# Side-chain replacements in a minibinder against a deazaflavin-dependent oxidoreductase

The target is a nitroreductase family deazaflavin-dependent oxidoreductase from Chloroflexota.

Target sequence: MWYNPIIALILRSPLHGMLSSGIMVVTYIGRKSGRTISVPVSYVRDDEDGNVLWTTSLRKRTWWRNLRGEALVTLRLRGKNRPARAEALEDEDEVADALYYYLTLTPSFAKHFDVALDEEGEPVEEDLVRAAQKRVVVRFNLQ

Starting binder sequence: EKEEKRKKFRELYKRFIAALAELFKKKRRISADTIMDKLFKMLEEFQDITEDEDSVDEEEFIEFADIIAELYDFFKKILKERERRKRRR

Backbone model:
């Protein structure tokens, strides 16, 4: 068993309640192979509907394509498996809106999307439009 | 295939921990942006490893994901405090 001071500190921390953002694992059935596939993703939780989670991916990646037209998935959230329906959103306007929301809750990720923040910390609109050309979003609805 | 993916995950994890350790060793004041950059890159490499249709050992994979999630939460708090300090300048 390996040990690292940072990991030891994190493992000793008390569990936090529901956070608006985090990292989870999405498990789905690959449409090509029929096999179970797991992928780790960052997410934000919708603040108006606590059963809705959002994530994003580069369009060039293949995993999200298995979620076109809705798919049943299992989400590993804070150590618990939760069933959910997943839907990939590819429309650039819908993606830009979702990325705006995503970055208001996780501004530190803005540079990874090539999106600048203005002086008030808001994502710059022109950058969001460009990011939406390179990314999709996936919406999850917890069952 | 399964063993190869586990080796890739372990190597990725070792590289990430080593990078963090070097940052703590060399710099007394670590930028939260630097940590978040490394976390994001690690997440992308995990996604690259899982791009084919073979699954990895779910138990070990989830353990790594849980550790990453805890690190994300920890450094998110650091970034939130940094934003408060910016407003007071």
């Amino acid at each position: 068993m390996w040990y690292n001071p940072i990991i030891a500190l994190i493992l000793r921390s008390p569990l936090h309640g529901m956070l608006s953002s985090g990292i989870m694992v999405v498990t789905y059935i690959g449409r090509k192979s029929g096999r179970t596939i797991s992928v780790p993703v960052s997410y934000v939780r919708d603040d108006e509907d606590g059963n809705v989670l959002w994530t994003t991916s580069l369009r060039k990646r293949t995993w999200w394509r298995n979620l076109r037209g809705e798919a049943l998935v299992t989400l590993r959230l804070r150590g618990k498996n939760r069933p959910a329906r997943a839907e990939a959103l590819e429309d650039e306007d819908e993606v830009a809106d979702a990325l705006y929301y995503y970055l208001t809750l996780t501004p530190s990720f803005a540079k990874h999307f090539d999106v600048a923040l203005d002086e008030e910390g808001e994502p710059v609109e022109e950058d969001l439009v460009r990011a939406a050309q390179k990314r999709v979003v996936v919406r999850f609805n917890l069952q | 295939e399964k063993e190869e993916k586990r080796k890739k995950f372990r190597e990725l994890y070792k590289r990430f921990i080593a990078a963090l350790a070097e940052l703590f060793k060399k710099k007394r004041r670590i930028s939260a942006d630097t940590i978040m950059d490394k976390l994001f890159k690690m997440l992308e490499e995990f996604q690259d490893i899982t791009e084919d249709e073979d699954s990895v050992d779910e138990e070990e994979f989830i353990e790594f994901a849980d550790i990453i999630a805890e690190l994300y939460d920890f450094f998110k708090k650091i970034l939130k405090e940094r934003e408060r300090r910016k407003r007071r300048r």

All structures and outcomes here are model predictions, and experiments might show different effects on binding.

## 1. Positions 24, 53 and 77

The mutant carrying Phe24Ile, Glu53Asp and Lys77Pro ranks about level with the starting design, which is retained. In the binder's loop, Asp53 adds hydrogen bonds to target Ser33. However, Ile24 only grazes target Ile6, and Pro77 lacks the lysine's hydrogen bond to target His16, so gains and losses may cancel.

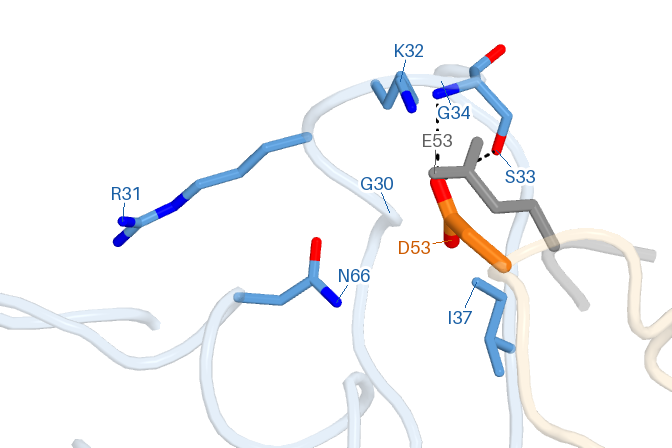
Glu53Asp, with the old side chain gray, the new one orange and target residues, including Lys32, Ser33 and Ile37, blue. The close-ups each come from a single predicted structure, whose polar contacts are dashed; the discussion ignores those that don't recur across predictions.

## 2. Positions 51, 61 and 66

Together, Glu51Asp, Phe61Val and Asp66Glu rank far better, giving a new best design so far. In binder helix 3, the longer Glu66 forms a salt bridge with target Arg76, which aspartate scarcely reached, while Val61 packs against target Val25 as well as Ser38. These gains plausibly outweigh the hydrogen bonds to target Thr62 lost at loop position 51, although no replacement can be credited separately.

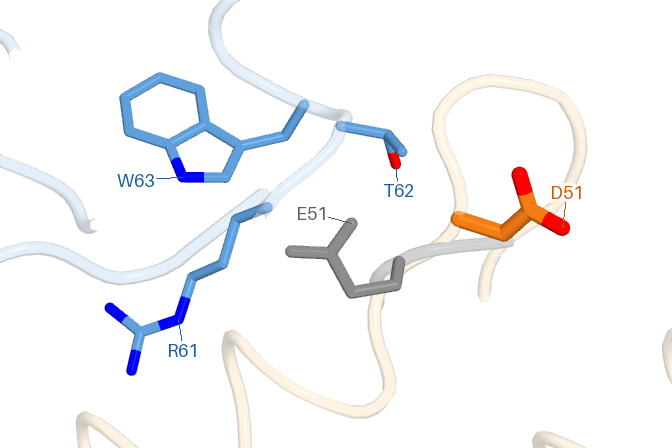
Glu51Asp beside target Arg61, Thr62 and Trp63.

## 3. Position 64

Phe64Thr comes out behind mutant 2 in the prediction. Neither side chain makes lasting contact with the target, so direct contacts do not explain the result. A small, β-branched threonine may support helix 3 less well, and the binder's loop also loses bonds to target Ser33 and Arg35.

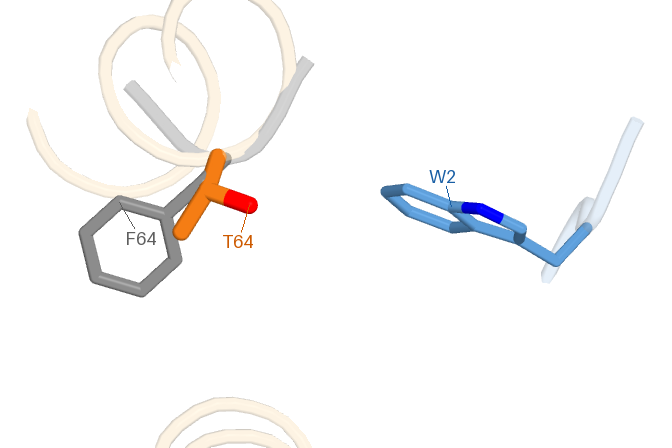
Phe64Thr with target Trp2.

## 4. Positions 46, 58 and 66

With Phe46Leu, Glu58Asp and Glu66Gln, the design ranks lower. Binder Leu46 and Asp58 preserve the packing against target Pro40 and Ser38, respectively. Neutral Gln66, however, cannot keep the salt bridge to target Arg76. That is a plausible cause, though binder Glu44 also loses its bridge to target Arg61.

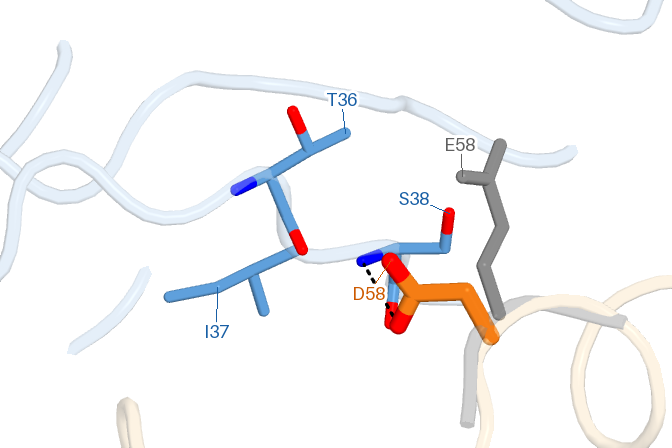
Glu58Asp near target Thr36, Ile37 and Ser38.

## 5. Positions 43, 65 and 72

The combination of Leu43Lys, Ala65Leu and Tyr72His ranks far worse. In the binder, Lys43 brings a charge to a largely nonpolar patch and loses target Ile23, His72 gives up target Ser21 and Phe109, and Leu65 adds bulk against target Val25, Ser38 and Pro40. The binder shifts, and its Asp37 loses bonds to target Lys111 and His112. Any of the three replacements could contribute.

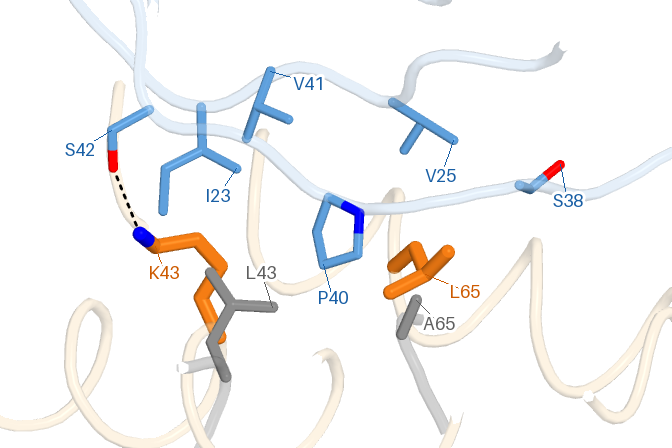
Leu43Lys and Ala65Leu with target Ile23, Val25, Pro40 and Ser42.

## 6. Position 54

Asp54His leaves the ranking essentially unchanged and is not carried forward. The loop aspartate's salt bridge to target Arg35 disappears, and histidine finds no stable partner. The bridge therefore seems dispensable, although a new backbone hydrogen bond from binder Thr50 to target Thr62 may compensate.

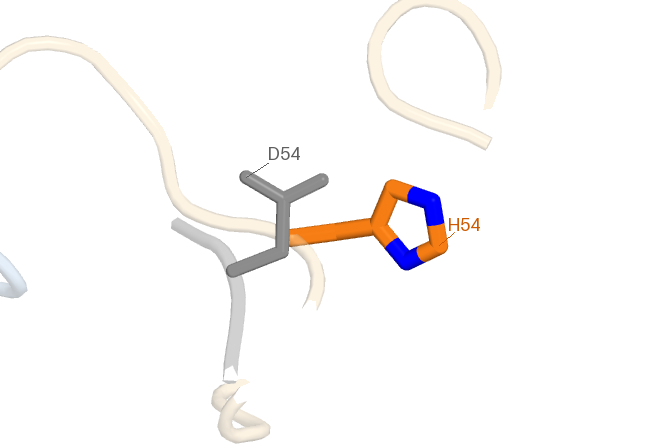
Asp54His, with no target residue near enough to be drawn.

## 7. Positions 51, 52 and 53

The loop mutant Asp51Phe, Asp52Asn and Glu53Ser ranks about the same as mutant 2, which remains the best design so far. Binder Phe51 lies against target Tyr28, Ile37, Thr62 and Trp63, a surface suited to an aromatic ring. Meanwhile, positions 52 and 53 lose their hydrogen bonds, and the binder moves, breaking salt bridges to target Lys111 and Arg61. The added packing may merely offset these losses.

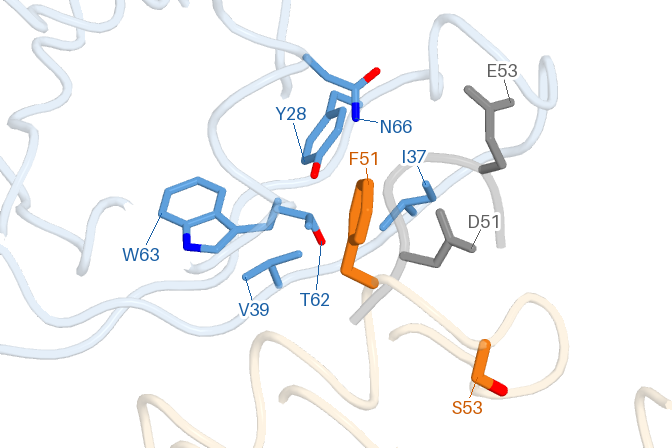
Asp51Phe and Glu53Ser with target Tyr28, Ile37, Thr62 and Trp63.

## 8. Positions 37 and 65

Asp37Trp with Ala65Trp falls far behind in the prediction. This binder cannot be placed reliably on the target, so its contacts are unknown. Tryptophan cannot reproduce the salt bridge from binder Asp37 to target Lys111, and it may not fit where Ala65 lightly meets target Ile23, Val25 and Pro40.

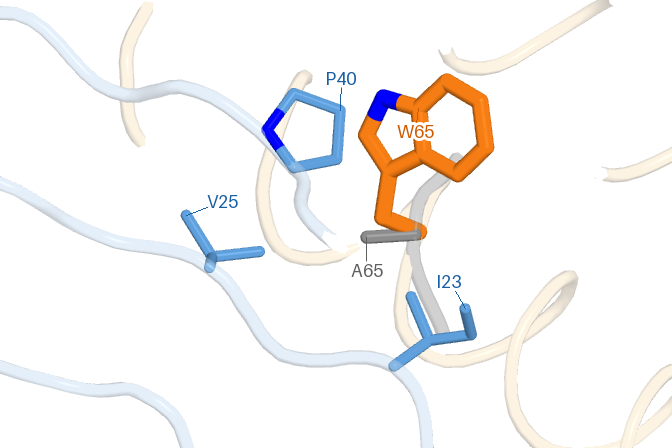
Ala65Trp laid onto the earlier design's pose, beside target Ile23, Val25 and Pro40.

## 9. Positions 54, 55 and 58

Introducing Asp54Leu, Ser55Asp and Glu58Phe makes the design rank worse. Neither new hydrophobic side chain settles on the target: Leu54 forfeits the bridge to target Arg35, and Phe58 the packing against target Ser38. Binder Asp55 only brushes that arginine, so moving the negative charge along the loop does not restore the pairing.

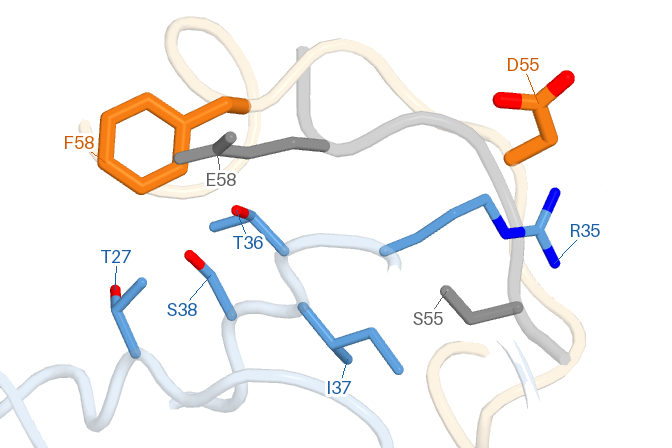
Glu58Phe and Ser55Asp with target Arg35, Thr36, Ile37 and Ser38.

## 10. Position 46

On its own, Phe46His ranks lower. Both rings reach from binder helix 2 to target Pro40, and helix 3 even gains packing, so the contacts offer little explanation beyond a lost loop hydrogen bond to target Ser33. The more polar histidine may be a poorer partner for proline's nonpolar ring.

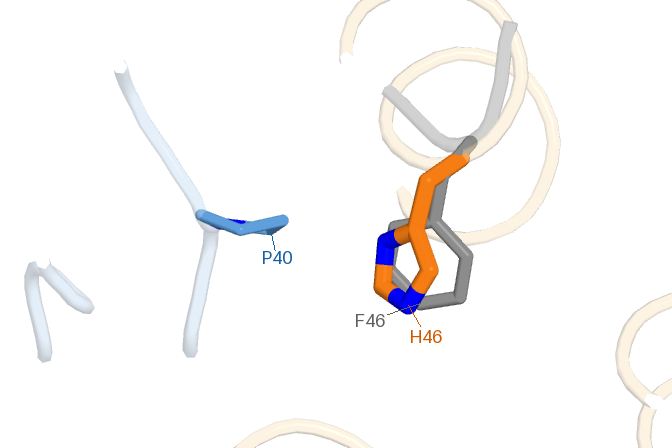
Phe46His beside target Pro40.

## 11. Position 66

The Glu66Trp mutant ranks worse than the best design so far. Tryptophan rests against target Arg76 but cannot form the glutamate's salt bridge, and binder Tyr72 loses its hydrogen bond to target Ser21. Taken with the glutamine and the shorter aspartate, this suggests that position 66 needs both negative charge and reach.

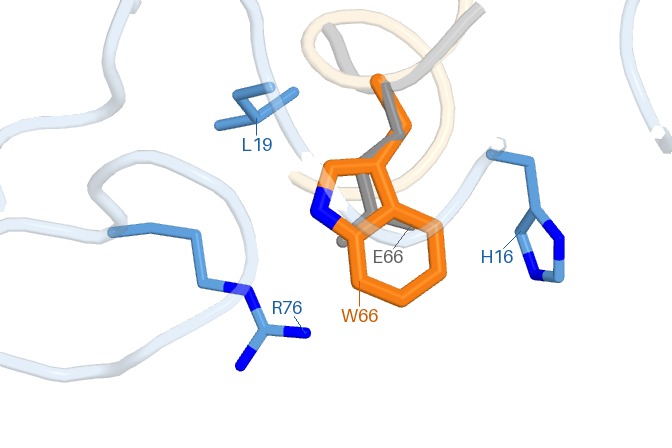
Glu66Trp with target His16, Leu19 and Arg76.

## 12. Positions 58 and 76

Glu58Trp and Lys76Asn together come out behind. Like phenylalanine before it, binder Trp58 fails to hold the contact with target Ser38. The shorter Asn76 exchanges a hydrogen bond to target Ser21 for packing against target Leu19. Either loss along helix 3 could account for the decline.

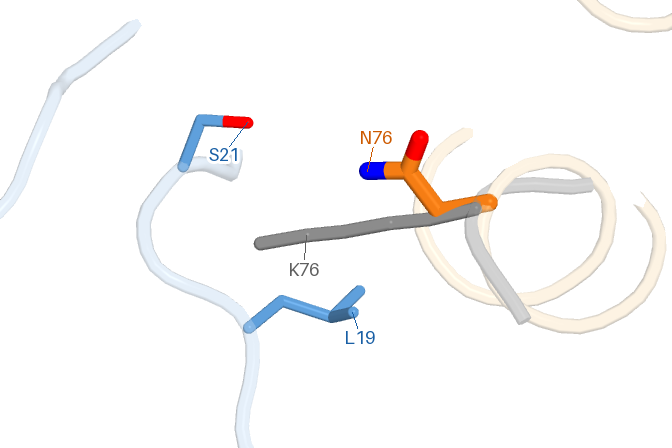
Lys76Asn near target Leu19 and Ser21.

## 13. Position 65

Ala65Leu alone ranks far lower. Leucine contacts target Val25 and Pro40 more fully than alanine does, but binder Leu43 loses target Val41 and Ser42, and binder Val61 loses target Ser38. The larger side chain probably wedges its neighbours away from the target's strands. Such crowding could also explain mutants 5 and 8, both of which enlarge this position.

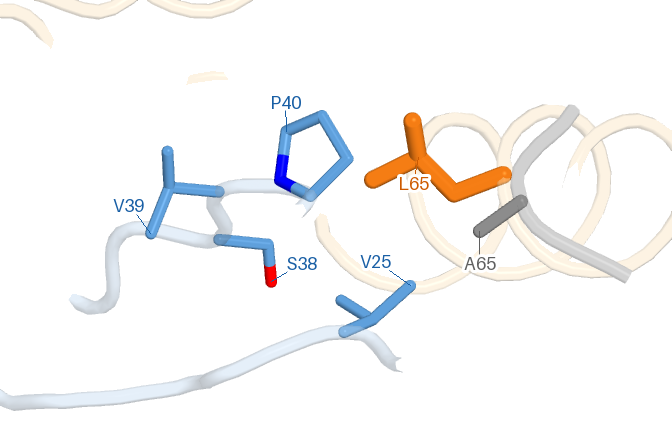
Ala65Leu with target Val25, Ser38, Val39 and Pro40.

## 14. Position 54

Asp54Pro comes out far ahead of mutant 2 and becomes the best design so far. Proline trades the salt bridge for packing against target Arg35 and Ile37. Nearby, binder Asp52 gains hydrogen bonds to target Tyr28, and binder Thr50 meets target Pro40, although Glu53 and Phe46 of the binder lose contacts. Since histidine brought no benefit here, the gain probably reflects proline's packing and its restraint of the loop backbone more than the removal of charge.

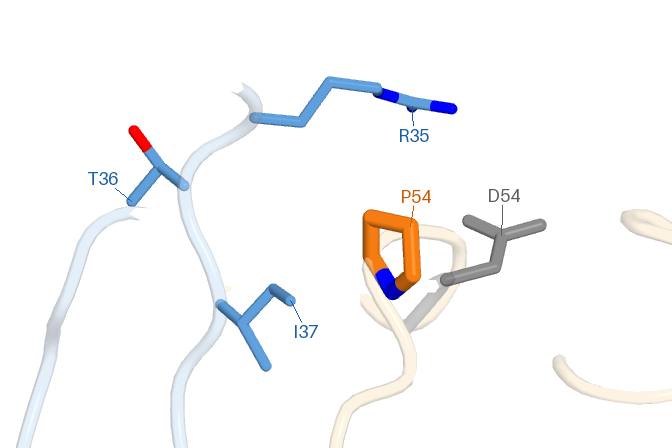
Asp54Pro beside target Arg35, Thr36 and Ile37.

## 15. Positions 44 and 46

Adding Glu44Asp and Phe46Leu to mutant 14 ranks higher, and both replacements are carried forward. Binder Asp44 keeps the salt bridge to target Arg61 and adds a backbone hydrogen bond to it. Leu46 packs against target Pro40, which the phenylalanine now scarcely reached. Leucine also appeared in the lower-ranking mutant 4, so its individual contribution remains unresolved.

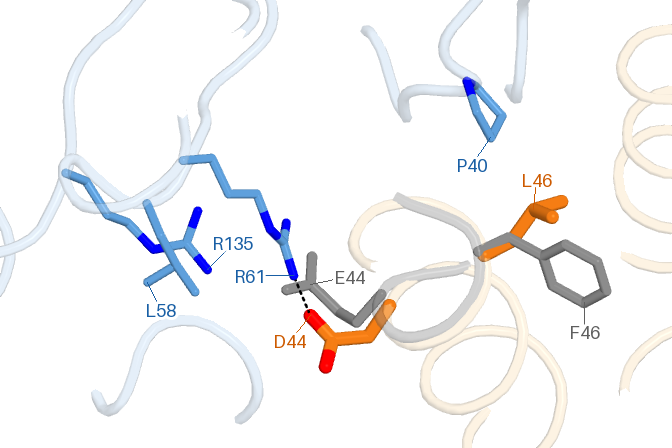
Glu44Asp and Phe46Leu with target residues including Pro40 and Arg61.

## 16. Positions 46 and 76

Compared with mutant 15, Leu46Gln with Lys76Glu ranks far worse. Binder Gln46 still contacts target Pro40 but, like histidine, offers it a more polar surface, and binder Gln47 and Thr50 stop packing there. The charge reversal at position 76 removes the hydrogen bond to target Ser21. The two effects cannot be separated.

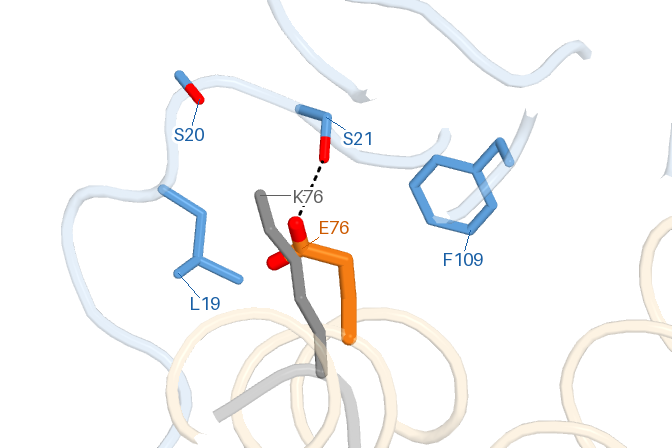
Lys76Glu with target Leu19, Ser20, Ser21 and Phe109.

## 17. Position 48

Asp48Glu makes no appreciable difference to the ranking and is not kept. The longer side chain lies against target Arg61 without the former salt bridge. Binder Asp44 already pairs with this arginine, which may make a second bridge redundant.

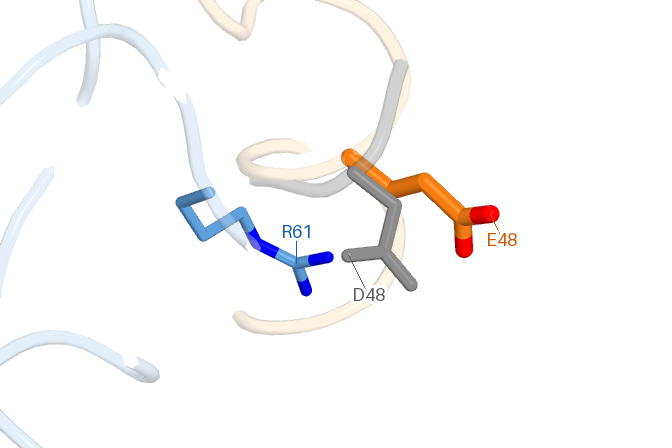
Asp48Glu beside target Arg61.

## 18. Positions 40, 51 and 77

The prediction places Phe40Asn, Asp51Glu and Lys77Arg far behind the best design so far. Binder Asn40 abandons the aromatic packing against target Phe109 and His112, and helix 2 loses salt bridges to target Lys111 and Arg61. Binder Glu51 rearranges the loop's hydrogen bonds, while Arg77 contacts target Leu15 instead of Leu19. The missing ring is a likely cause, but is not tested alone.

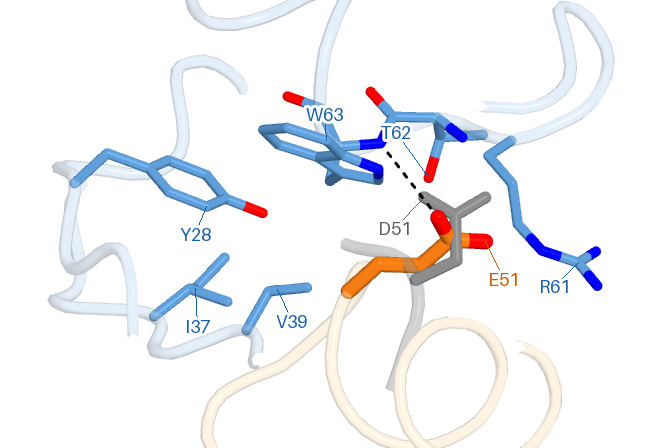
Asp51Glu with target Tyr28, Arg61, Thr62 and Trp63.

## 19. Positions 13 and 51

Tyr13Leu combined with Asp51Val ranks far lower. Position 13, in binder helix 1, has little target contact before or after. Binder Asp51, by contrast, now hydrogen-bonds to the backbone of target Thr62 and Trp63 and to the Thr62 side chain, which valine cannot do. Binder Asp52 also loses its bonds to target Tyr28, suggesting that the loop is dislodged.

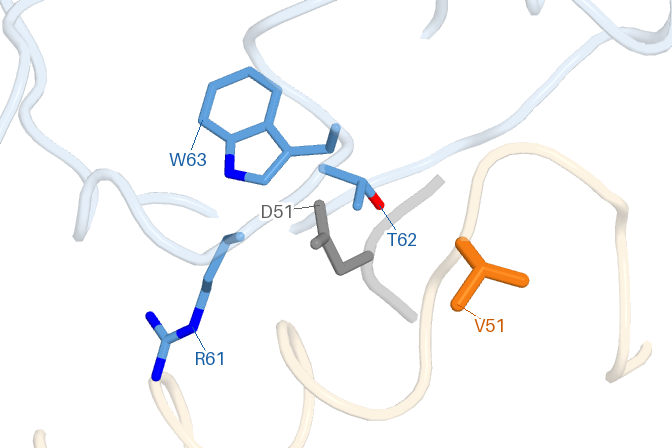
Asp51Val near target Arg61, Thr62 and Trp63.

## The final design and the target's preferences

Mutant 15 is the best design overall, ranking far above the start with a confidently predicted interface. It carries Glu44Asp, Phe46Leu, Glu51Asp, Asp54Pro, Phe61Val and Asp66Glu.

Final binder sequence: EKEEKRKKFRELYKRFIAALAELFKKKRRISADTIMDKLFKMLDELQDITDDEPSVDEEEVIEFAEIIAELYDFFKKILKERERRKRRR

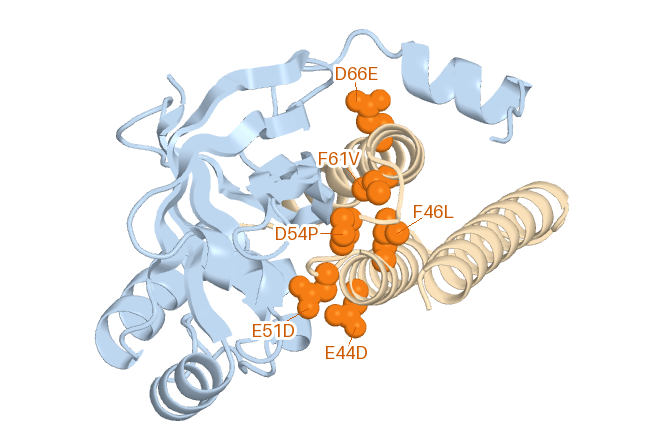
The final complex, with the target pale blue, the binder pale orange and side chains that differ from the start as orange spheres.

The predictions favor a binder that covers the target's strands with nonpolar side chains and meets its basic residues with acids. On helix 2, Leu43 and Leu46 cover target Pro40, and aromatic Phe40 meets target Phe109 and His112. Binder Asp37 pairs with target Lys111, and Asp44 with target Arg61. In the loop, the favored arrangement has hydrogen-bonding aspartates at 51 and 52, facing target Tyr28, Thr62 and Trp63, and proline at 54, the only gain traced to a single replacement.

On helix 3, the predictions favor a compact valine at 61, a small alanine at 65 and a glutamate at 66 long enough to reach target Arg76, with binder Tyr72 and Lys76 hydrogen-bonding to target Ser21. Single replacements argue most strongly against bulk at 65, and also against histidine at 46, threonine at 64 and tryptophan at 66. Combined mutants suggest, less certainly, avoiding aromatic residues at 58, valine at 51 and the loss of binder Phe40 or Lys76.